Substitutions in a nanobody directed at a Balneolaceae general stress protein

The starting design was a 113-residue nanobody (VHH) that sat with its three complementarity-determining regions (CDRs) against two helix-and-loop segments of its target, a general stress protein from Balneolaceae. All structures and binding outcomes described here were computed predictions, and none was measured experimentally.

Target sequence: MSLGSQKKKLLKRLQWTFQVEGMNVVMFFGILLFINFHYGFWDYIFLSYGLILMCYILFQGTYYWWVKFSSLNEKPIFERTILSRFRAFKKHNRVAIGLIPIILLIQWYISGKSLNGDNLFGWAIFANLFAICEYINYYHKQLMYDNRNDLDYLLQNRQLKEASLHKDLRDNKI

Starting nanobody sequence: DVQLVESGGGLVQPGGSLRLSCAASESIVKYFSMAWYRQGPGEQRELVAVIYAKGVINYADSVKGRFTISRDNAKNMVYLLMSNLRPEDTAVYYCNRDNVGPWGQGTQVTVSS

Predicted structure:
Amino acid sequence: MSLGSQKKKLLKRLQWTFQVEGMNVVMFFGILLFINFHYGFWDYIFLSYGLILMCYILFQGTYYWWVKFSSLNEKPIFERTILSRFRAFKKHNRVAIGLIPIILLIQWYISGKSLNGDNLFGWAIFANLFAICEYINYYHKQLMYDNRNDLDYLLQNRQLKEASLHKDLRDNKI
Amino acid sequence: DVQLVESGGGLVQPGGSLRLSCAASESIVKYFSMAWYRQGPGEQRELVAVIYAKGVINYADSVKGRFTISRDNAKNMVYLLMSNLRPEDTAVYYCNRDNVGPWGQGTQVTVSS
């Protein structure tokens, strides 16, 4: 496979990746708005927190893949500024994830010290856990193994692959 | 913290109608979903109808078309209008949205000829 063909293939994959992640952000934000507009706010604080955090982290992922696409596509990027933004995002993510148990306690208290299935509690747990997994996926270890090369790495090394963003932050280089 | 008192139950003939009322002690209830549950003899408590804070309404399949839930936020009241009552609707009816926790005494509805 020629170098020009490899570059075109990678550009297409990066474009697909940030477009899909961007659509996921819109979809989850739409779900957030639908629940609060049609059903109410106070019953769904814990669910809403998880959805907001999912949108926030997925937006960061979308932005990261767009930066990688732009860099490979020979567009100017401000590497130091971008790295500084992601370091700030990482700090904000840790604080927001650390607040999850507090939001759960607030929801528990407001709901009359009960968490039953009528308030979509199962989905609220899923949303908050998914957000944590996405944080790990971008800022620590790759969790998504959806191609043969990544599966071969996992099976051969029996270790999770370092996330691309984590490597870039460690090396101080996009 | 919020007290909910059910009333309006009674004895009624099949095909009859009855309106249940749920009085809330605090105006904060308007910000939450409210529901009617019922528990028949020897049965588990089941959801009958729910009205969400924004006004969306859902009914159990067994009561669709016969029961109507509504709320009056100015009076802190939730209502359940039961029409075309059947003997199987006989139960103690409770107003709440909590499957577990402090239930009120409820209001008895008995449908018999």

Residues are numbered sequentially along each chain, not by an antibody scheme. In CDR1, Tyr31 and Phe32 lay against target Trp42, Phe32 also reached target Ile110, and Ser33 hydrogen-bonded to target Asp43. CDR2 covered the target from Phe37 to Gly40, while Val100 in CDR3 rested on target Ser111 and Gly112. Each design was made from, and compared with, the best sequence up to that point, termed the parent sequence.

Design 1. S33N replaced the CDR1 serine that hydrogen-bonded to target Asp43 through both backbone and side chain. With this substitution, predicted engagement with the target was enhanced. Asn33 kept both bonds, packed against Asp43 and added a hydrogen bond to target Tyr44, probably because an amide reaches farther than a hydroxyl and can serve more partners. S33N was carried forward.

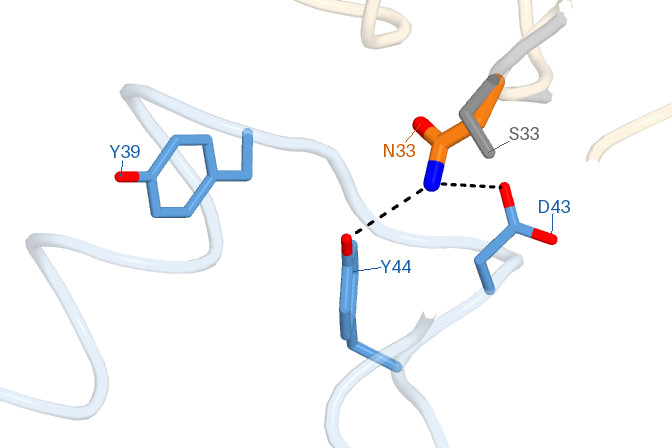
S33N beside target Tyr39, Asp43 and Tyr44, with the old side chain in gray, the new one in orange and target residues in blue. Each close-up shows one of several predicted models, with close polar atoms joined by dashes; only those that persist from model to model count as bonds in the text.

Design 2. V100R put a long, positive side chain in place of the CDR3 valine that touched target Ser111 and Gly112. The modelled interaction gained strength over the parent sequence. Arg100 formed a salt bridge with target Asp43, hydrogen-bonded to Ser111 and lay along Ser114 and Gly117, while binder Asp98 gained hydrogen bonds to the backbone of target Asp118 and Asn119. Arginine appeared to suit this polar, acidic surface, and V100R was retained.

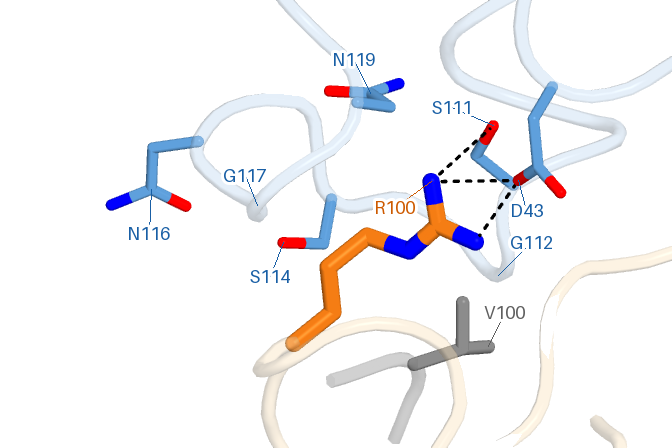
V100R among target residues including Asp43, Ser111, Ser114 and Gly117.

Design 3. A53M enlarged the CDR2 alanine whose backbone hydrogen-bonded to that of target Tyr39. The substitution was expected to weaken the complex severely. No reliable binding pose emerged, and Ala53 was kept. Backbone pairing brings two chains close together, which may have left too little room for methionine.

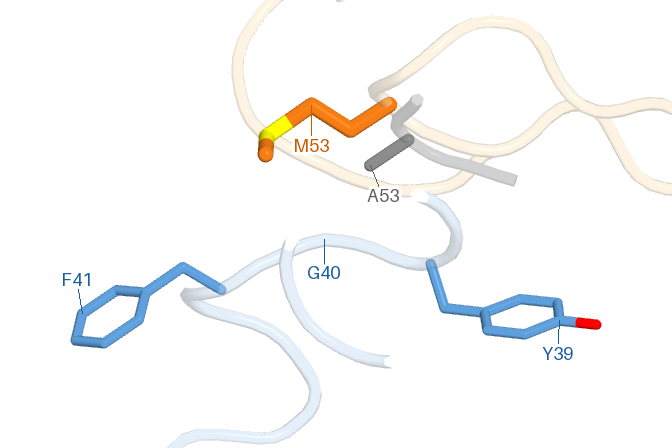
A53M next to target Tyr39, Gly40 and Phe41.

Design 4. R100F exchanged the arginine bonded to target Asp43 and Ser111 for a nonpolar ring. Once the binder took on this change, its computed engagement was greatly impaired. The variant could not be placed on the target with confidence, plausibly in part because a phenyl ring supplies neither the salt bridge nor the hydrogen bond. The parent sequence stood.

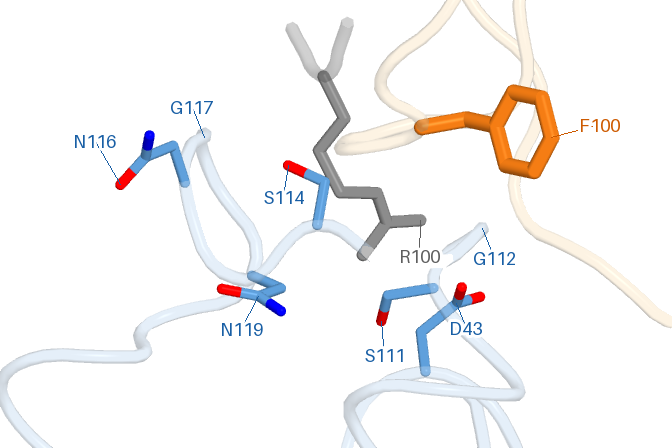
R100F with nearby target residues, including Asp43, Ser111 and Ser114.

Design 5. Y52H introduced a smaller, more polar ring at the CDR2 tyrosine that packed against target Tyr39. The predicted interaction lost much of its strength relative to the parent sequence. No dependable pose was available to inspect, but histidine may have offered too little hydrophobic surface to the target's ring. Tyr52 was kept.

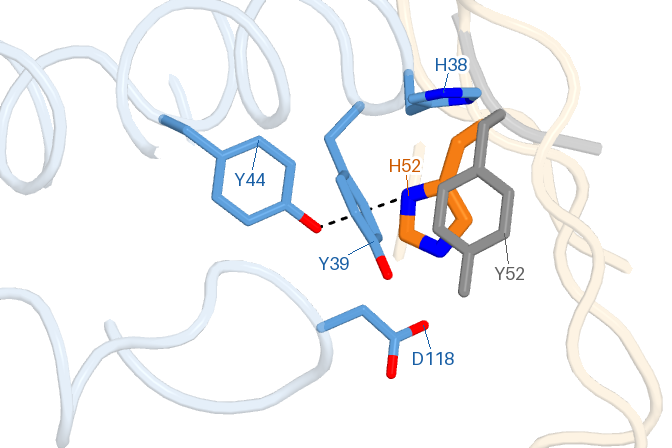
Y52H near target His38, Tyr39, Tyr44 and Asp118.

Design 6. R100W placed an indole where arginine bridged target Asp43 and Ser111. This was expected to weaken the complex, and it was not adopted. Trp100 lay against target Ser111, Ser114, Leu115 and Gly117 without the arginine's polar bonds. Binder Asn99 gained a hydrogen bond to the backbone of target Asn116, but binder Tyr37 and Asp98 lost theirs to target Asp118. The new contacts apparently did not repay these losses. Why tryptophan fared less badly than phenylalanine remained unclear.

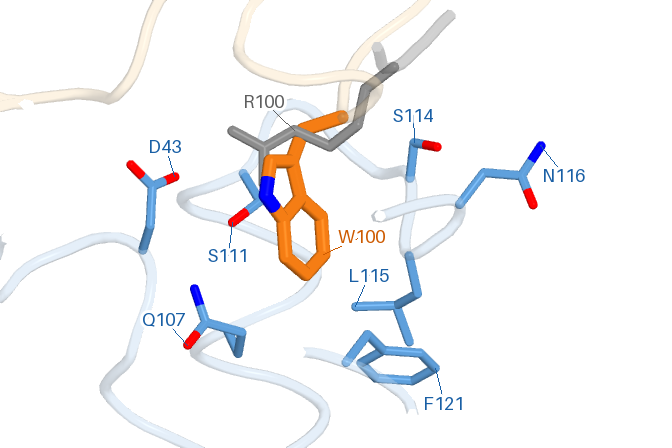
R100W amid target residues including Asp43, Ser111, Ser114 and Leu115.

Design 7. N99H altered a CDR3 asparagine that only grazed target Asn116, Gly117 and Asp118. With histidine there, predicted engagement was roughly preserved. His99 settled against Asp118, but this contact seemed to add little, and the parent sequence was unchanged.

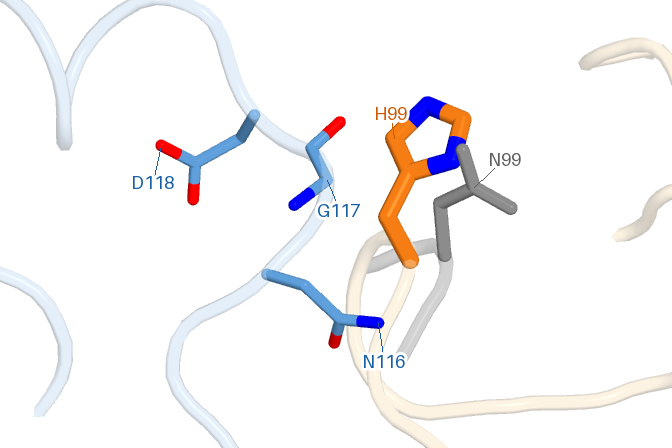
N99H alongside target Asn116, Gly117 and Asp118.

Design 8. G101P put a rigid proline at a CDR3 glycine in marginal contact with target Gly112. The modelled interaction kept about the strength of the parent sequence. Pro101 brushed target Gly112 and Ser114, and binder Asp98 picked up a contact with target Gly117. Glycine's flexibility thus seemed dispensable here, although the substitution was not carried forward.

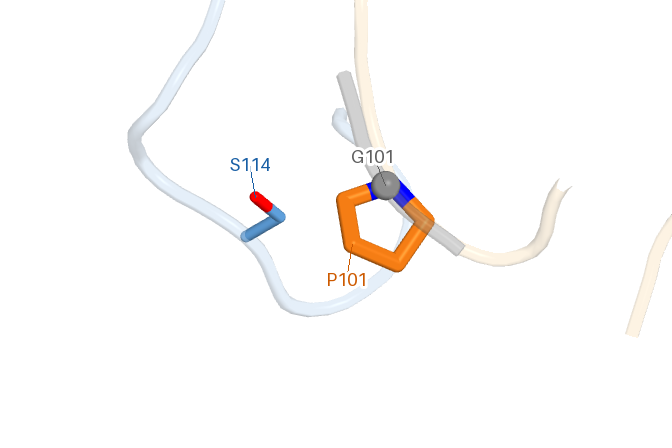
G101P near target Ser114.

Design 9. F32N substituted a small amide for the CDR1 ring that lay against target Trp42 and Ile110. It was expected to weaken the complex greatly, and no credible pose was found. Phe32, which was kept, probably served as a hydrophobic anchor across both target segments, a role that asparagine is too short and polar to fill.

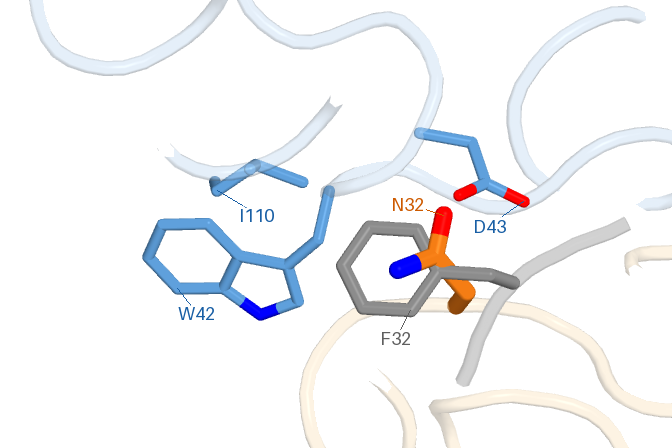
F32N facing target Trp42, Asp43 and Ile110.

Design 10. Y52R replaced the ring resting on target Tyr39 with a flexible, charged side chain. In a binder carrying this substitution, computed engagement was severely impaired. The binding geometry became uncertain, and Tyr52 stayed. Together with the histidine result, this suggested that target Tyr39 was best matched by a large, uncharged aromatic partner.

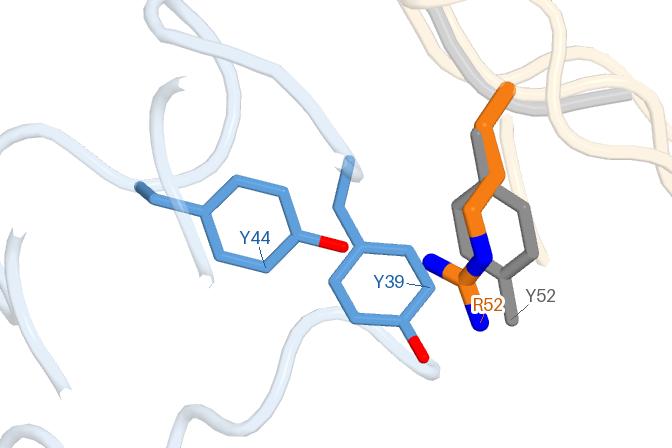
Y52R laid onto the pose of the parent sequence, with target Tyr39 and Tyr44.

Design 11. G101A added a methyl group to the glycine that skimmed target Gly112. The complex was expected to remain essentially unchanged, and Gly101 was kept. Ala101 made only a glancing contact with target Ser114. As with proline, the position seemed too peripheral to matter much.

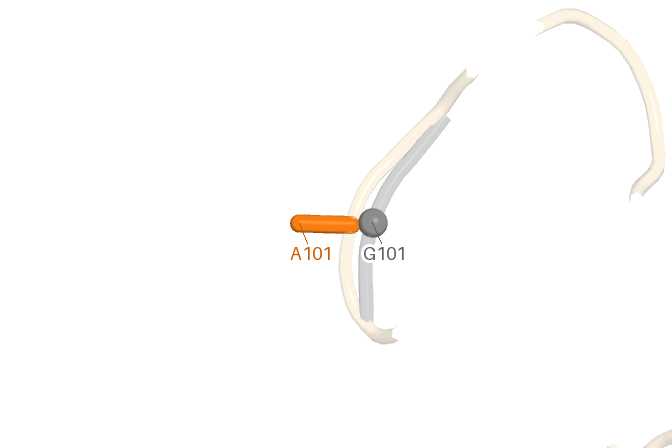
G101A, with no target residue close enough to be drawn.

Design 12. D98R reversed the charge of a CDR3 aspartate that contacted target Asp118 and Asn119, hydrogen-bonded to their backbones and sat near the negative charges of target Asp43 and Asp118. The predicted interaction grew stronger than that of the parent sequence, and D98R was adopted. Arg98 still touched Asp118 and Asn119 and hydrogen-bonded to the Asp118 backbone. Relief of charge repulsion was the likely benefit. The loop's other contacts also shifted: binder Asn99 gained hydrogen bonds to target Ser111 and Ser114, while binder Arg100 lost its hold on target Asp43 and Ser111.

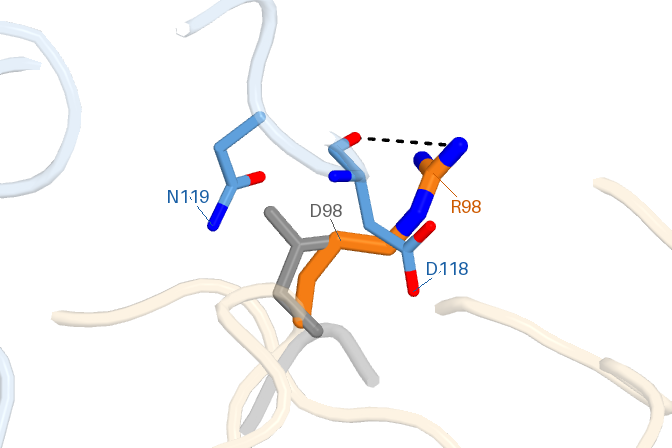
D98R beside target Asp118 and Asn119.

Design 13. R100N shortened and neutralized an arginine that by now formed a salt bridge with target Asp118, touched Asn116 and bonded through its backbone to Ser114. With this substitution, predicted engagement was enhanced, and R100N was carried forward. Asn100 simply rested against target Ser111, and binder Asn99 lost its bonds to target Ser111 and Ser114, so the contacts did not explain the gain. Possibly a second arginine had become unhelpful once Arg98 supplied positive charge nearby.

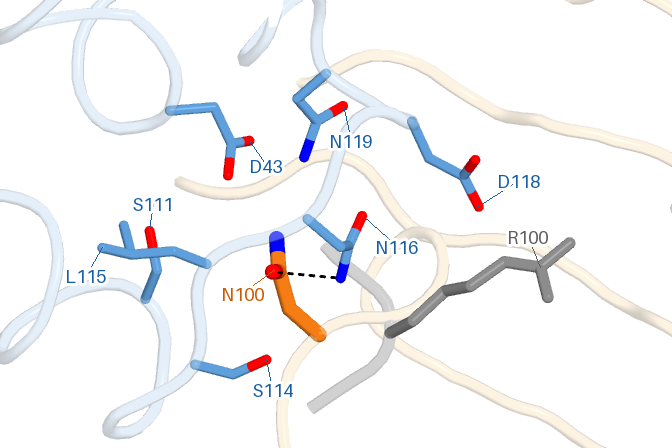
R100N among target residues including Ser111, Ser114, Asn116 and Asp118.

Design 14. K54Y changed the CDR2 lysine that ran along target Phe37, His38, Tyr39 and Gly40 and shared a backbone hydrogen bond with Tyr39. The modelled interaction lost a great deal of strength against the parent sequence. No trustworthy pose resulted, and Lys54 was kept. A stiff ring may have been unable to follow the end of the target helix as the flexible lysine did, and the lost charge may also have mattered.

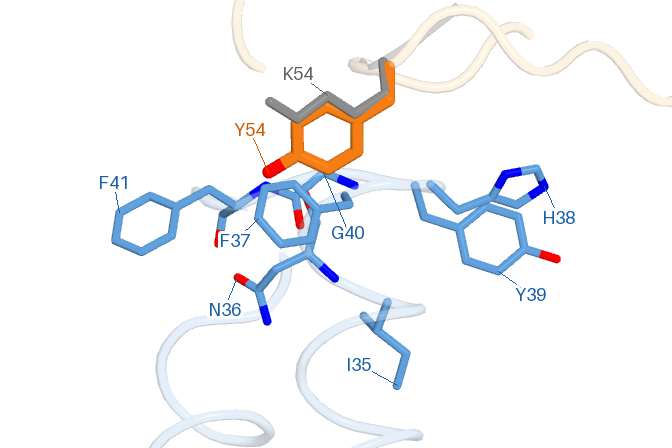
K54Y laid onto the pose of the parent sequence, with target Ile35 through Phe41.

Design 15. N100M put a longer, nonpolar side chain in place of the asparagine resting on target Ser111. It was expected to weaken the complex and was not retained. Met100 gave up the Ser111 contact and made only a hydrogen bond from its backbone to target Ser114. Valine, phenylalanine and tryptophan had also trailed a polar residue here, suggesting that this serine-rich patch disfavored hydrophobic side chains.

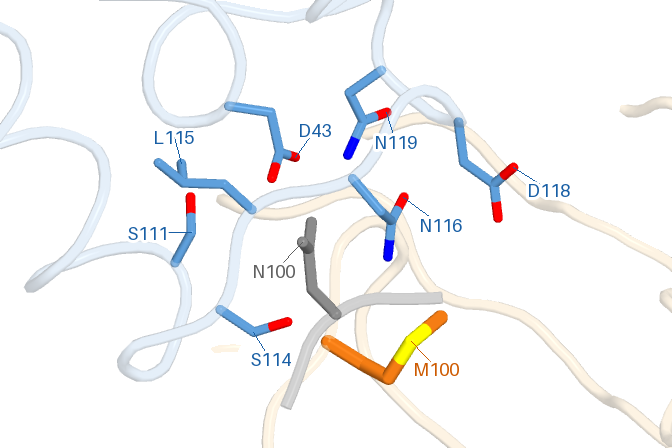
N100M with surrounding target residues, including Ser111, Ser114 and Asp118.

Design 16. F32E introduced a carboxylate at the phenylalanine that now contacted target Trp42, Asp43 and Ile110. When the binder took on this change, computed engagement was greatly impaired, and no well-defined complex emerged. As with asparagine, loss of the hydrophobic ring was the probable cause, perhaps compounded by repulsion from Asp43. Phe32 remained.

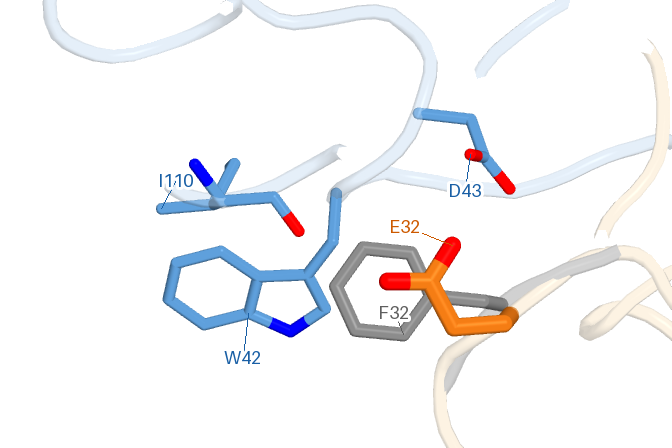
F32E laid onto the pose of the parent sequence, with target Trp42, Asp43 and Ile110.

Design 17. Y31F removed the hydroxyl from the CDR1 tyrosine lying against target Trp42. The predicted interaction held approximately the strength of the parent sequence. Phe31 made the same contact, implying that the hydroxyl contributed little. The substitution was not adopted.

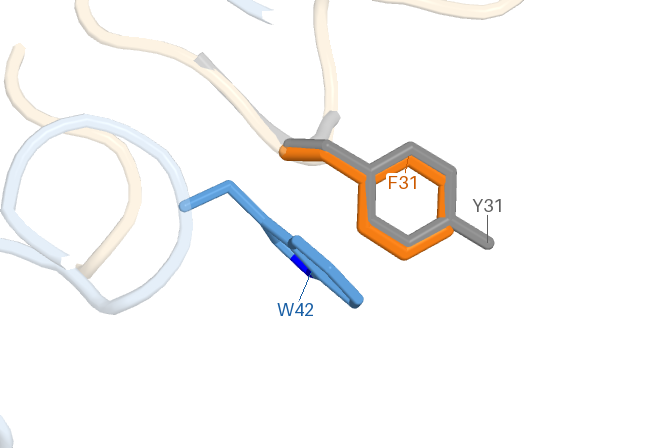
Y31F against target Trp42.

Design 18. Y31H offered target Trp42 a smaller, more polar ring in place of the same tyrosine. This was expected to leave the complex much as it was, and Tyr31 was kept. His31 still lay against Trp42, which suggested that rings of differing size and polarity could serve here.

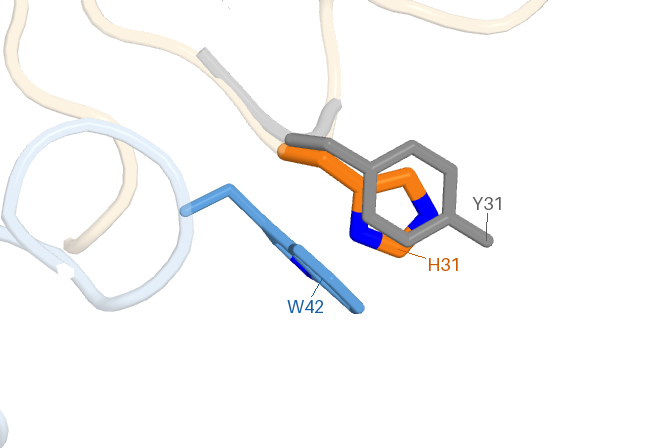
Y31H against target Trp42.

The best sequence overall was design 13, which carried S33N+D98R+V100N relative to the start. Its predicted binding was far better than that of the starting design, and its interface was modelled with confidence.

Final nanobody sequence: DVQLVESGGGLVQPGGSLRLSCAASESIVKYFNMAWYRQGPGEQRELVAVIYAKGVINYADSVKGRFTISRDNAKNMVYLLMSNLRPEDTAVYYCNRRNNGPWGQGTQVTVSS

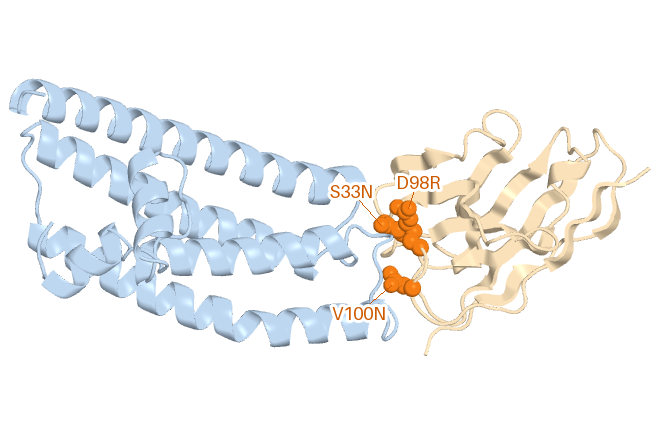
The whole final complex, with the target in pale blue, the binder in pale orange and the side chains of S33N+D98R+V100N as orange spheres.

Taken together, the predictions favored a binder anchored by large aromatic side chains, with Phe32 against target Trp42 and Ile110, and Tyr52 against target Tyr39. Beside these, they favored a small Ala53 and a flexible Lys54, both paired with the Tyr39 backbone. The polar part of the site was best served by an amide at binder position 33, which in the final design hydrogen-bonded to target Asp43, Tyr44 and Asn119, and by arginine at position 98 beside target Asn119. Position 100 did best with a polar residue against target Ser111, with asparagine preferred once Arg98 was present. Binder Asp1, Tyr37 and Arg97 added polar bonds to target Lys113, Asp118 and the Ile110 backbone, respectively, but were never varied. Position 31 accepted each ring tried, and positions 99 and 101 tolerated their substitutions without gain. The predictions argued against small polar or charged replacements for the rings at 32 and 52, bulkier residues at 53 and 54, a negative charge at 98 near the target's aspartates, and hydrophobic side chains at 100.